The target was acyl-coenzyme A thioesterase 13: MHPILRVHSAGEEQGLLSVFPPFHLPPSVSAGTGFAKSSFPSARGREAEQHLAMGPQALQNLREMMKFLVETRGFDRVMEKVNILSTSPGKVVCEMKVEEQHTNRMGTLHGGLTATLVDVVSTVALMNTESGKPGVSVDMNITYLSPAKIGEEILIAAHILKQGKTLAFASVDLTNKTTGKLVAQGRHTKHLGS

The starting minibinder was: GRRITLVEFELFGERYNMIIVVDYNPDDPADRDVDVNIYDADGNPAEIDDPLFQAKMPVLNFMLYTDPSDDEIFDFMRRMLDELEAQ

Here is the predicted structure of the unmutated complex.
């Protein structure tokens, strides 16, 4: 006999009670009571402080997040060959071997993929913080310093420079894994919401 | 805008309800906040004290920011719960 699992969603136009049985809902979610009870935690005050996984579990979590992005988002599939090597709070290091699908017609790492790497890997680093959210991009600046050719391996190292309540600032370095030469450097500013 | 998802599930023989509330800016839906709360069968706040369950919550939280379908949430939860029951 299989354990119960049911998933149901309702939008703003539908009342919560029209989709969900009333006896399964806490009073603060049910329409009409209006009372904010202290026994029901506020999303902004209590749920924002996650217990960060440590060591091997933290790495496994980020690999699972990356896998989900690659499988469910159209353009992000270009990230399928990215491997996460290490992580710590607010930091992640990935590697990728440059293959033909990653290159411009000159056989070097496509500048658009460099920008995607900066965007996605910095967002993953942000998620690996106690109050991390993926946020919305406000600004991204990329300096292209040297090419990466087919067959070369790059390291993508992201870290959170600063995280406040409304803004997060990240840095991402792309380097040639063998030579240590800087391929590109990015800065990414994200709005976390209020 | 607001979307509310109810996830009814069973784990280690106990029944739970997970209430997911997503608040988003209608003019920019990527601008969103996600709130996940778990309740026992009596409607009281519950905390599932299993280390693997707790470790998987950040992954669920990340997925919820990608605007998943009910089926995608179901598939993630099915996989996670099966892994938990098998350990």
């Amino acid at each position: 006999m299989h354990p119960i699992l049911r998933v149901h969603s309702a939008g703003e136009e539908q009342g919560l009670l029209s989709v969900f049985p009333p006896f399964h809902l806490p009073p603060s979610v049910s329409a009409g009571t209006g009372f904010a009870k202290s026994s029901f935690p506020s999303a902004r005050g209590r749920e924002a402080e996650q217990h960060l996984a440590m060591g091997p579990q933290a790495l496994q979590n980020l690999r699972e997040m990356m896998k989900f992005l690659v499988e469910t988002r159209g353009f992000d599939r270009v990230m399928e060959k990215v491997n996460i090597l290490s992580t710590s709070p607010g930091k992640v290091v990935c590697e990728m071997k440059v293959e033909e699908q990653h290159t411009n017609r000159m056989g070097t790492l496509h500048g658009g993929l460099t920008a995607t790497l900066v965007d996605v890997v910095s967002t993953v680093a942000l998620m690996n913080t106690e109050s991390g959210k993926p946020g919305v991009s406000v600004d991204m600046n990329i300096t292209y310093l040297s090419p990466a050719k087919i067959g070369e391996e790059i390291l993508i190292a992201a870290h959170i420079l600063k995280q406040g309540k409304t803004l997060a600032f990240a840095s991402v370095d792309l380097t040639n894994k063998t030579t240590g030469k800087l391929v590109a450097q990015g800065r990414h500013t994200k709005h976390l919401g209020s | 805008g607001r979307r509310i998802t109810l996830v009814e599930f069973e784990l280690f023989g106990e029944r739970y309800n997970m209430i997911i509330v997503v608040d988003y800016n209608p003019d920019d839906p990527a601008d969103r906040d996600v709130d996940v709360n778990i309740y026992d069968a009596d409607g009281n706040p519950a905390e599932i004290d299993d280390p693997l369950f707790q470790a998987k919550m950040p992954v669920l939280n990340f997925m919820l920011y990608t605007d998943p379908s009910d089926d995608e949430i179901f598939d993630f939860m099915r996989r996670m719960l099966d892994e938990l029951e098998a350990q």

All structures and effects on binding were computed predictions, not measurements.

The first mutant had lysine in place of Glu8, a residue on the binder's first strand that formed a backbone hydrogen bond and a salt bridge with target Arg6. Predicted affinity after the mutation was reduced. The backbone bond survived, but the salt bridge and the packing against Arg6 disappeared, probably because two positive side chains now faced each other. The starting design remained the incumbent, the best so far.

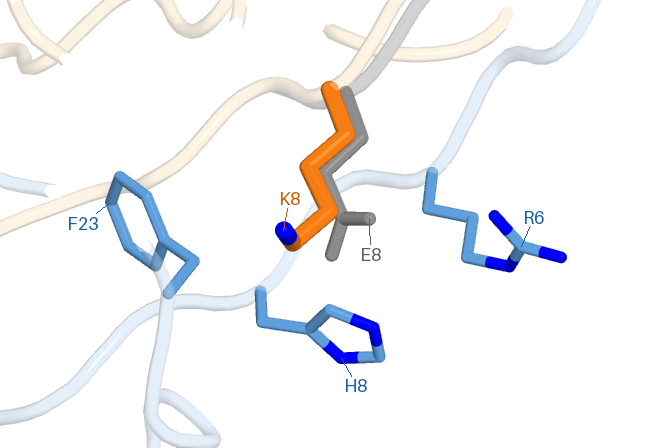
Lysine (orange) in place of binder Glu8 (gray), with target Arg6, His8 and Phe23 in blue. Here and below, any dashes link polar atoms that lie close in one sampled model; the description keeps to bonds found in a majority of the models.

Next came phenylalanine in place of Tyr39, which lay on the binder's third strand against target Pro26. Modeling suggested that the binder roughly retained its affinity. The new ring touched target Pro26 and Phe40, and binder Ile19 also reached Phe40. The tyrosine hydroxyl seemed dispensable on this nonpolar patch, but the mutation was not kept.

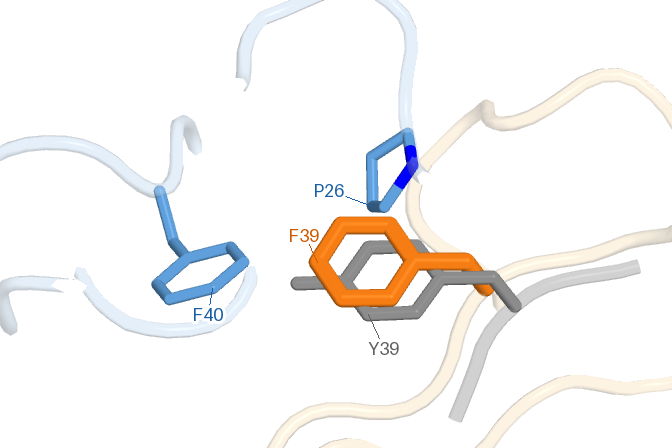
Phenylalanine in place of binder Tyr39, with target Pro26 and Phe40.

Glutamate in place of Lys56 reversed a charge on the binder's first helix, where the lysine had formed a salt bridge with target Glu64. For this mutant, the computed strength of binding shrank sharply. No reliable bound arrangement emerged, so new contacts could not be read. Turning an attraction into a repulsion between two acids was the likely cause, and the incumbent stayed.

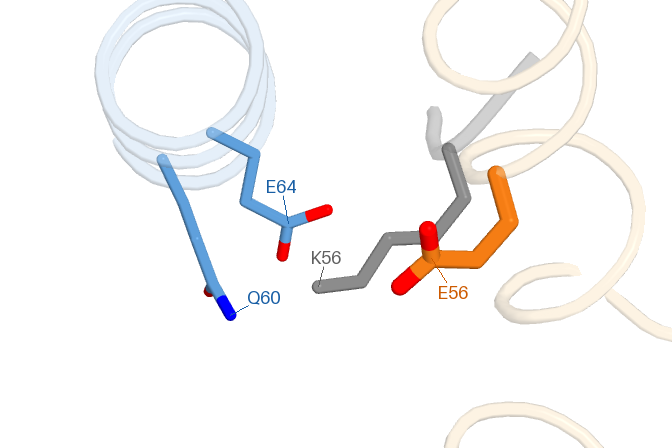
Glutamate in place of binder Lys56, with target Gln60 and Glu64.

A double mutant carried phenylalanine in place of both Ile4 and Tyr39. On the binder's first strand, Ile4 had paired its backbone with target Ala10 and touched target Leu16 and Phe20, while Tyr39 had rested on target Pro26. Once both mutations were in the sequence, expected affinity was higher. Binder Phe4 kept the Ala10 and Leu16 contacts and exchanged target Phe20 for Phe40, binder Phe39 stayed on Pro26, and binder Asp33 reached target Ala43. Since Phe39 alone had been neutral, the larger side chain at position 4 may have helped in this setting, alone or through the pairing. This mutant became the incumbent.

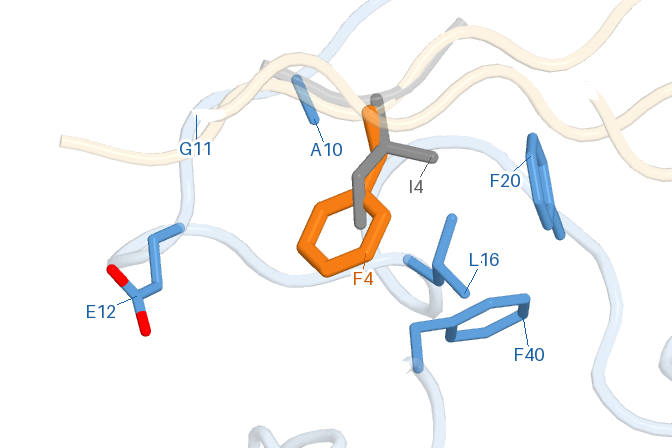
Phenylalanine in place of binder Ile4, with target Ala10, Leu16, Phe20 and Phe40.

Asparagine in place of Asp31 altered a binder loop residue that held target Arg44 through a salt bridge and a backbone hydrogen bond. Affinity after this mutation was predicted to be reduced. Asn31 made no lasting contact with the target, and binder Phe4 lost target Phe40. Asparagine is close to aspartate in shape, so the negative charge was probably what had held the loop there. Asp31 was retained.

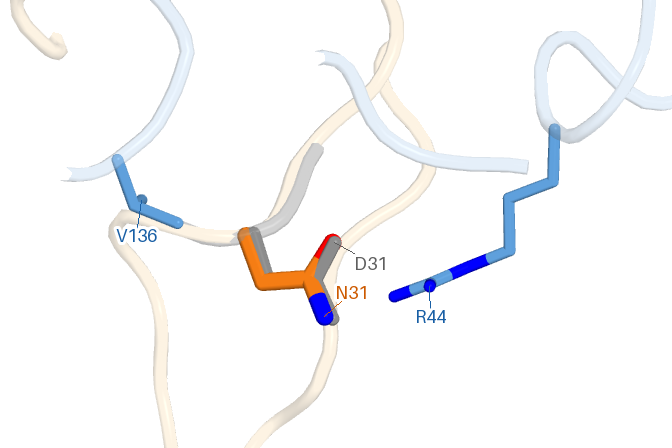
Asparagine in place of binder Asp31, with target Arg44 and Val136.

Methionine was then tried in place of Asp33, on the binder's third strand. The aspartate had touched target Ala43 and formed salt bridges with target Arg44 and Lys133. Modeling suggested that the binder lost much of its affinity. Met33 found no steady partner, and although binder Asp28 and Ala30 picked up target His191, binder Phe4 and Pro58 lost contacts. A nonpolar side chain presumably could not replace an acid between two positive groups. The mutant was set aside.

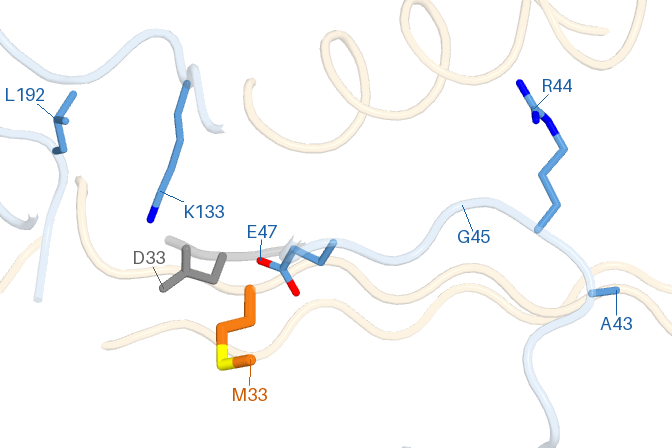
Methionine in place of binder Asp33, with target Ala43, Arg44 and Lys133.

Aspartate in place of Arg2 changed the start of the binder's first strand. The arginine had packed and paired backbones with target Glu12, and had hydrogen-bonded to the backbone of target Phe40 and Pro41. For this mutant, predicted binding strength shrank greatly. Asp2 kept only the backbone bond to Glu12. Aspartate is short and cannot donate hydrogen bonds to carbonyls as arginine does, and its charge may also have repelled Glu12. The incumbent stood.

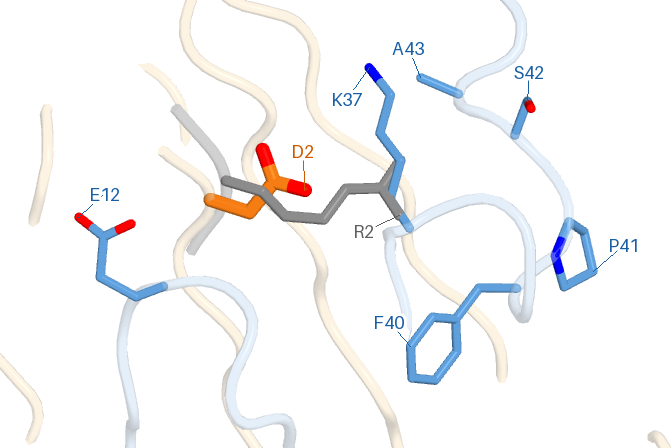
Aspartate in place of binder Arg2, with target Glu12, Phe40 and Pro41.

Tyrosine in place of Gln54 put an aromatic ring on the binder's first helix, where the glutamine had made no consistent target contact. With tyrosine in the sequence, computed affinity was higher. The ring lay against target His51, and binder Asp35, Leu52 and Phe62 gained target Lys37, Gln57 and Pro134, respectively, while binder Phe4 and Asp33 lost target Phe40 and Ala43. The broad ring plausibly extended the interface at a previously idle position. The mutation joined the incumbent.

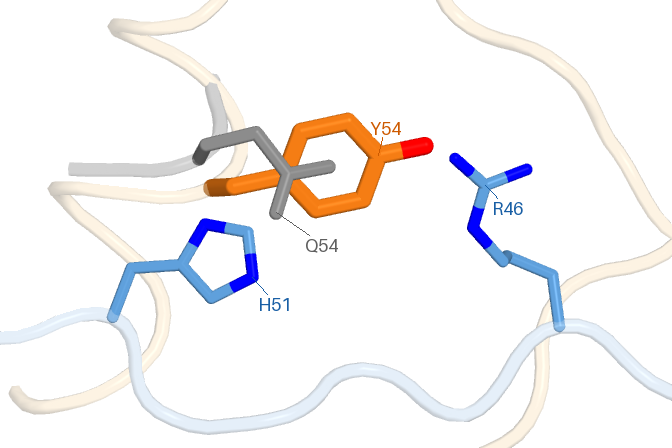
Tyrosine in place of binder Gln54, with target Arg46 and His51.

The next mutant had threonine in place of Asn37, a residue on the binder's third strand that only grazed target Gly45, Arg46 and Glu47. Predicted affinity afterward was essentially unchanged. Thr37 settled against target Pro41 and Gly45, while binder Asp35 lost target Lys37. The gain and the loss may have canceled, and Asn37 stayed.

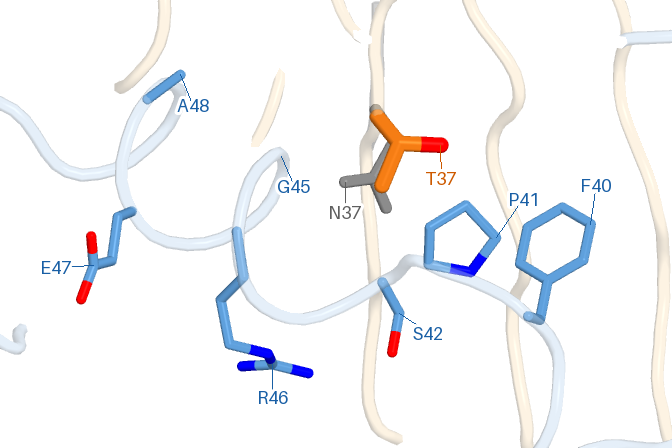
Threonine in place of binder Asn37, with target Pro41, Gly45, Arg46 and Glu47.

Phenylalanine in place of Tyr65 removed a hydroxyl from a ring on the binder's first helix that leaned on target Lys133 and Pro134. Modeling suggested that the binder kept about the same affinity. Phe65 held only Pro134, binder Asp33 lost its salt bridge to Lys133, and binder Glu47 gained target Arg46. The ring apparently mattered more than its hydroxyl. The incumbent did not change.

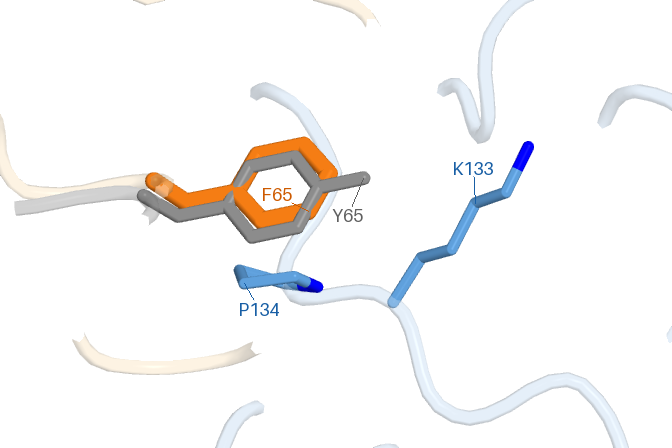
Phenylalanine in place of binder Tyr65, with target Lys133 and Pro134.

Isoleucine in place of Phe4 restored the binder's original residue. In the incumbent, the phenylalanine touched target Leu16 and Phe35 and paired its backbone with target Ala10. For this mutant, the modeled strength of binding persisted. Ile4 kept Ala10 and Leu16 and returned to target Phe20, which binder Ile19 gave up. Either hydrophobic residue seemed to serve, so any earlier advantage of phenylalanine probably depended on the rest of the sequence. Phe4 was carried forward.

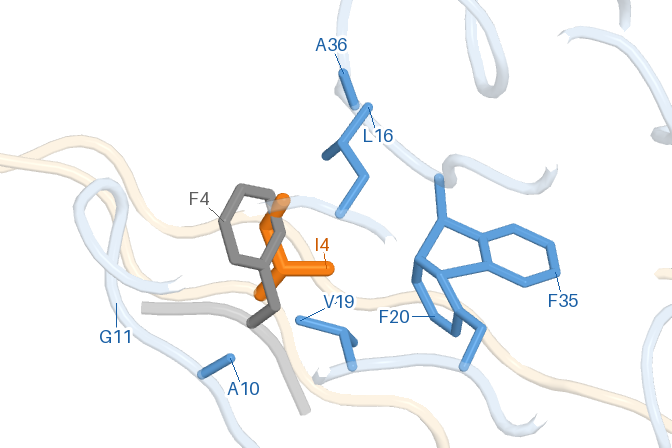
Isoleucine in place of binder Phe4, with target Ala10, Leu16, Phe20 and Phe35.

Tryptophan in place of Phe62 enlarged a side chain on the binder's first helix that sat among target Met65, Leu69, Met127 and Pro134. Once tryptophan was present, expected affinity was lower. It kept both methionines, reached target Asn61 and Leu62, and hydrogen-bonded to the Met127 backbone, but left Leu69 and Pro134. Binder Val59 and Thr66 also lost packing, and binder Asp33 lost its salt bridge to target Lys133. The bulkier ring likely made its new contacts at the expense of the surrounding fit. Phe62 remained.

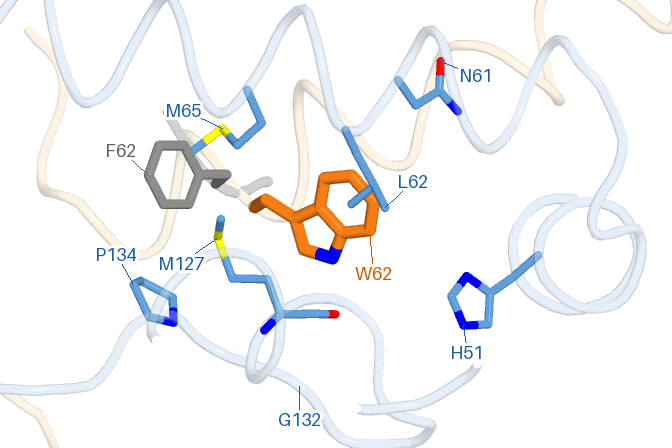
Tryptophan in place of binder Phe62, with target Asn61, Leu62, Met65, Met127 and Pro134.

Another double mutant combined asparagine in place of Ala55 with threonine in place of Asp70. On the binder's first helix, Ala55 had made a backbone hydrogen bond to target Asn61. On its second helix, Asp70 had touched target Val7 and His8 and hydrogen-bonded to the backbone and side chain of target Ser9. Predicted affinity after these mutations was greatly reduced. The binder could not be placed with confidence. Crowding at position 55 or lost hydrogen bonds at position 70 could have been responsible, but neither mutation was tested alone. Both were dropped.

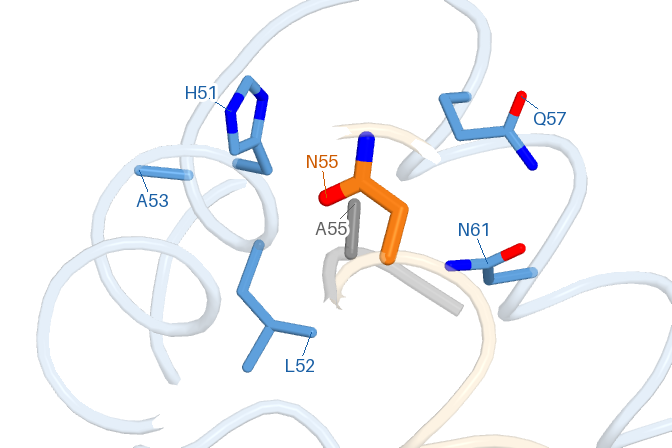
Asparagine in place of binder Ala55, with target His51, Gln57 and Asn61.

Asparagine in place of Thr66 changed a residue on the binder's first helix that rested against target Phe68. Modeling suggested that the binder gained affinity. Asn66 merely brushed target Phe68 and Leu69. Binder Asn61 acquired a hydrogen bond to the backbone of target Gly132, while binder Val59, Phe62 and Tyr65 each lost some packing. The helix may have resettled, but the contacts did not clearly explain the gain. This mutant became the incumbent.

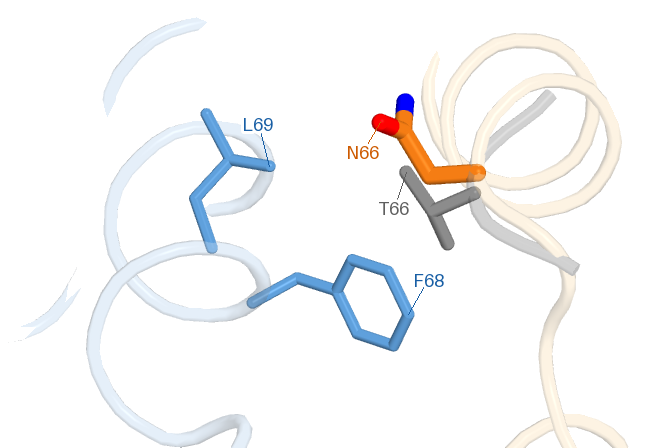
Asparagine in place of binder Thr66, with target Phe68 and Leu69.

Serine in place of Ile19 came together with leucine in place of Met63. Ile19, on the binder's second strand, had nestled among target Phe20, Pro26 and Phe40, and Met63, on its first helix, had touched target Phe68. For this mutant, computed binding strength shrank steeply. Leu63 still met Phe68, but Ser19 scarcely reached Phe20, and binder Asn61 lost its bond to target Gly132. A small polar residue in a hydrophobic cluster was the likelier cause, although the two effects were not separated. Neither mutation was kept.

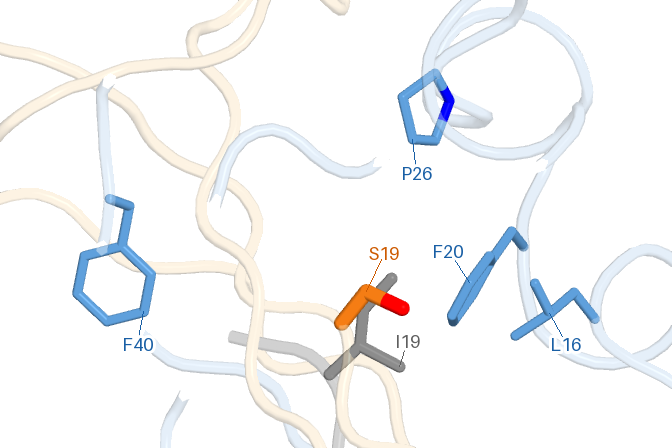
Serine in place of binder Ile19, with target Leu16, Phe20, Pro26 and Phe40.

Aspartate in place of Val34 introduced a charge on the binder's third strand, where the valine had only lightly touched target Lys37. Once aspartate was in the sequence, predicted affinity was far lower. No dependable complex was obtained. So faint a contact could hardly account for the drop; aspartate favors strands much less than valine does and may have disturbed the binder's own fold. The incumbent was retained.

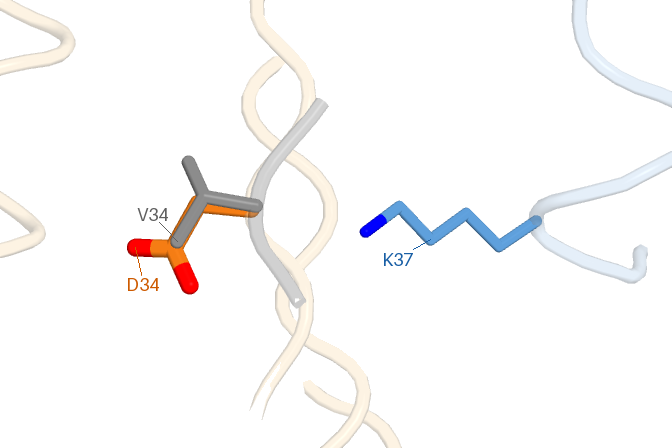
Aspartate in place of binder Val34, laid onto the incumbent's pose, with target Lys37.

The best design overall had phenylalanine in place of Ile4 and Tyr39, tyrosine in place of Gln54, and asparagine in place of Thr66. Its interface was modeled with confidence, and it was predicted to bind far better than the starting design.

Its sequence was: GRRFTLVEFELFGERYNMIIVVDYNPDDPADRDVDVNIFDADGNPAEIDDPLFYAKMPVLNFMLYNDPSDDEIFDFMRRMLDELEAQ

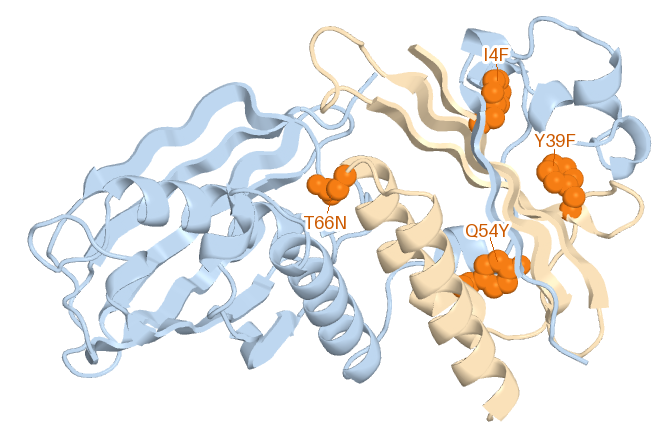
The final complex, with the target pale blue, the binder pale orange and the side chains that differ from the start as orange spheres.

The predictions favored a binder whose first strand paired its backbone along the target from Ile4 to Glu12, supported by suitably charged side chains. On the binder, these were arginine at position 2 to reach the target backbone, glutamate at 8 for target Arg6, aspartates at 31 and 33 near target Arg44, and lysine at 56 near target Glu64. Replacing any of them weakened predicted binding, although not all their salt bridges persisted in the final model.

Among nonpolar contacts, the predictions favored binder Ile19 against target Phe20, Pro26 and Phe40, and binder Phe62 against target Met65, Leu69 and Met127. Binder position 4 accepted isoleucine or phenylalanine, and positions 39 and 65 accepted tyrosine or phenylalanine. Tyrosine at 54 and asparagine at 66 were preferred, though neither was a prominent contact in the final complex. The changes to avoid were reversing or removing the matched charges, enlarging position 62 to tryptophan, placing aspartate at 34, and the combinations of Ser19 with Leu63 and Asn55 with Thr70.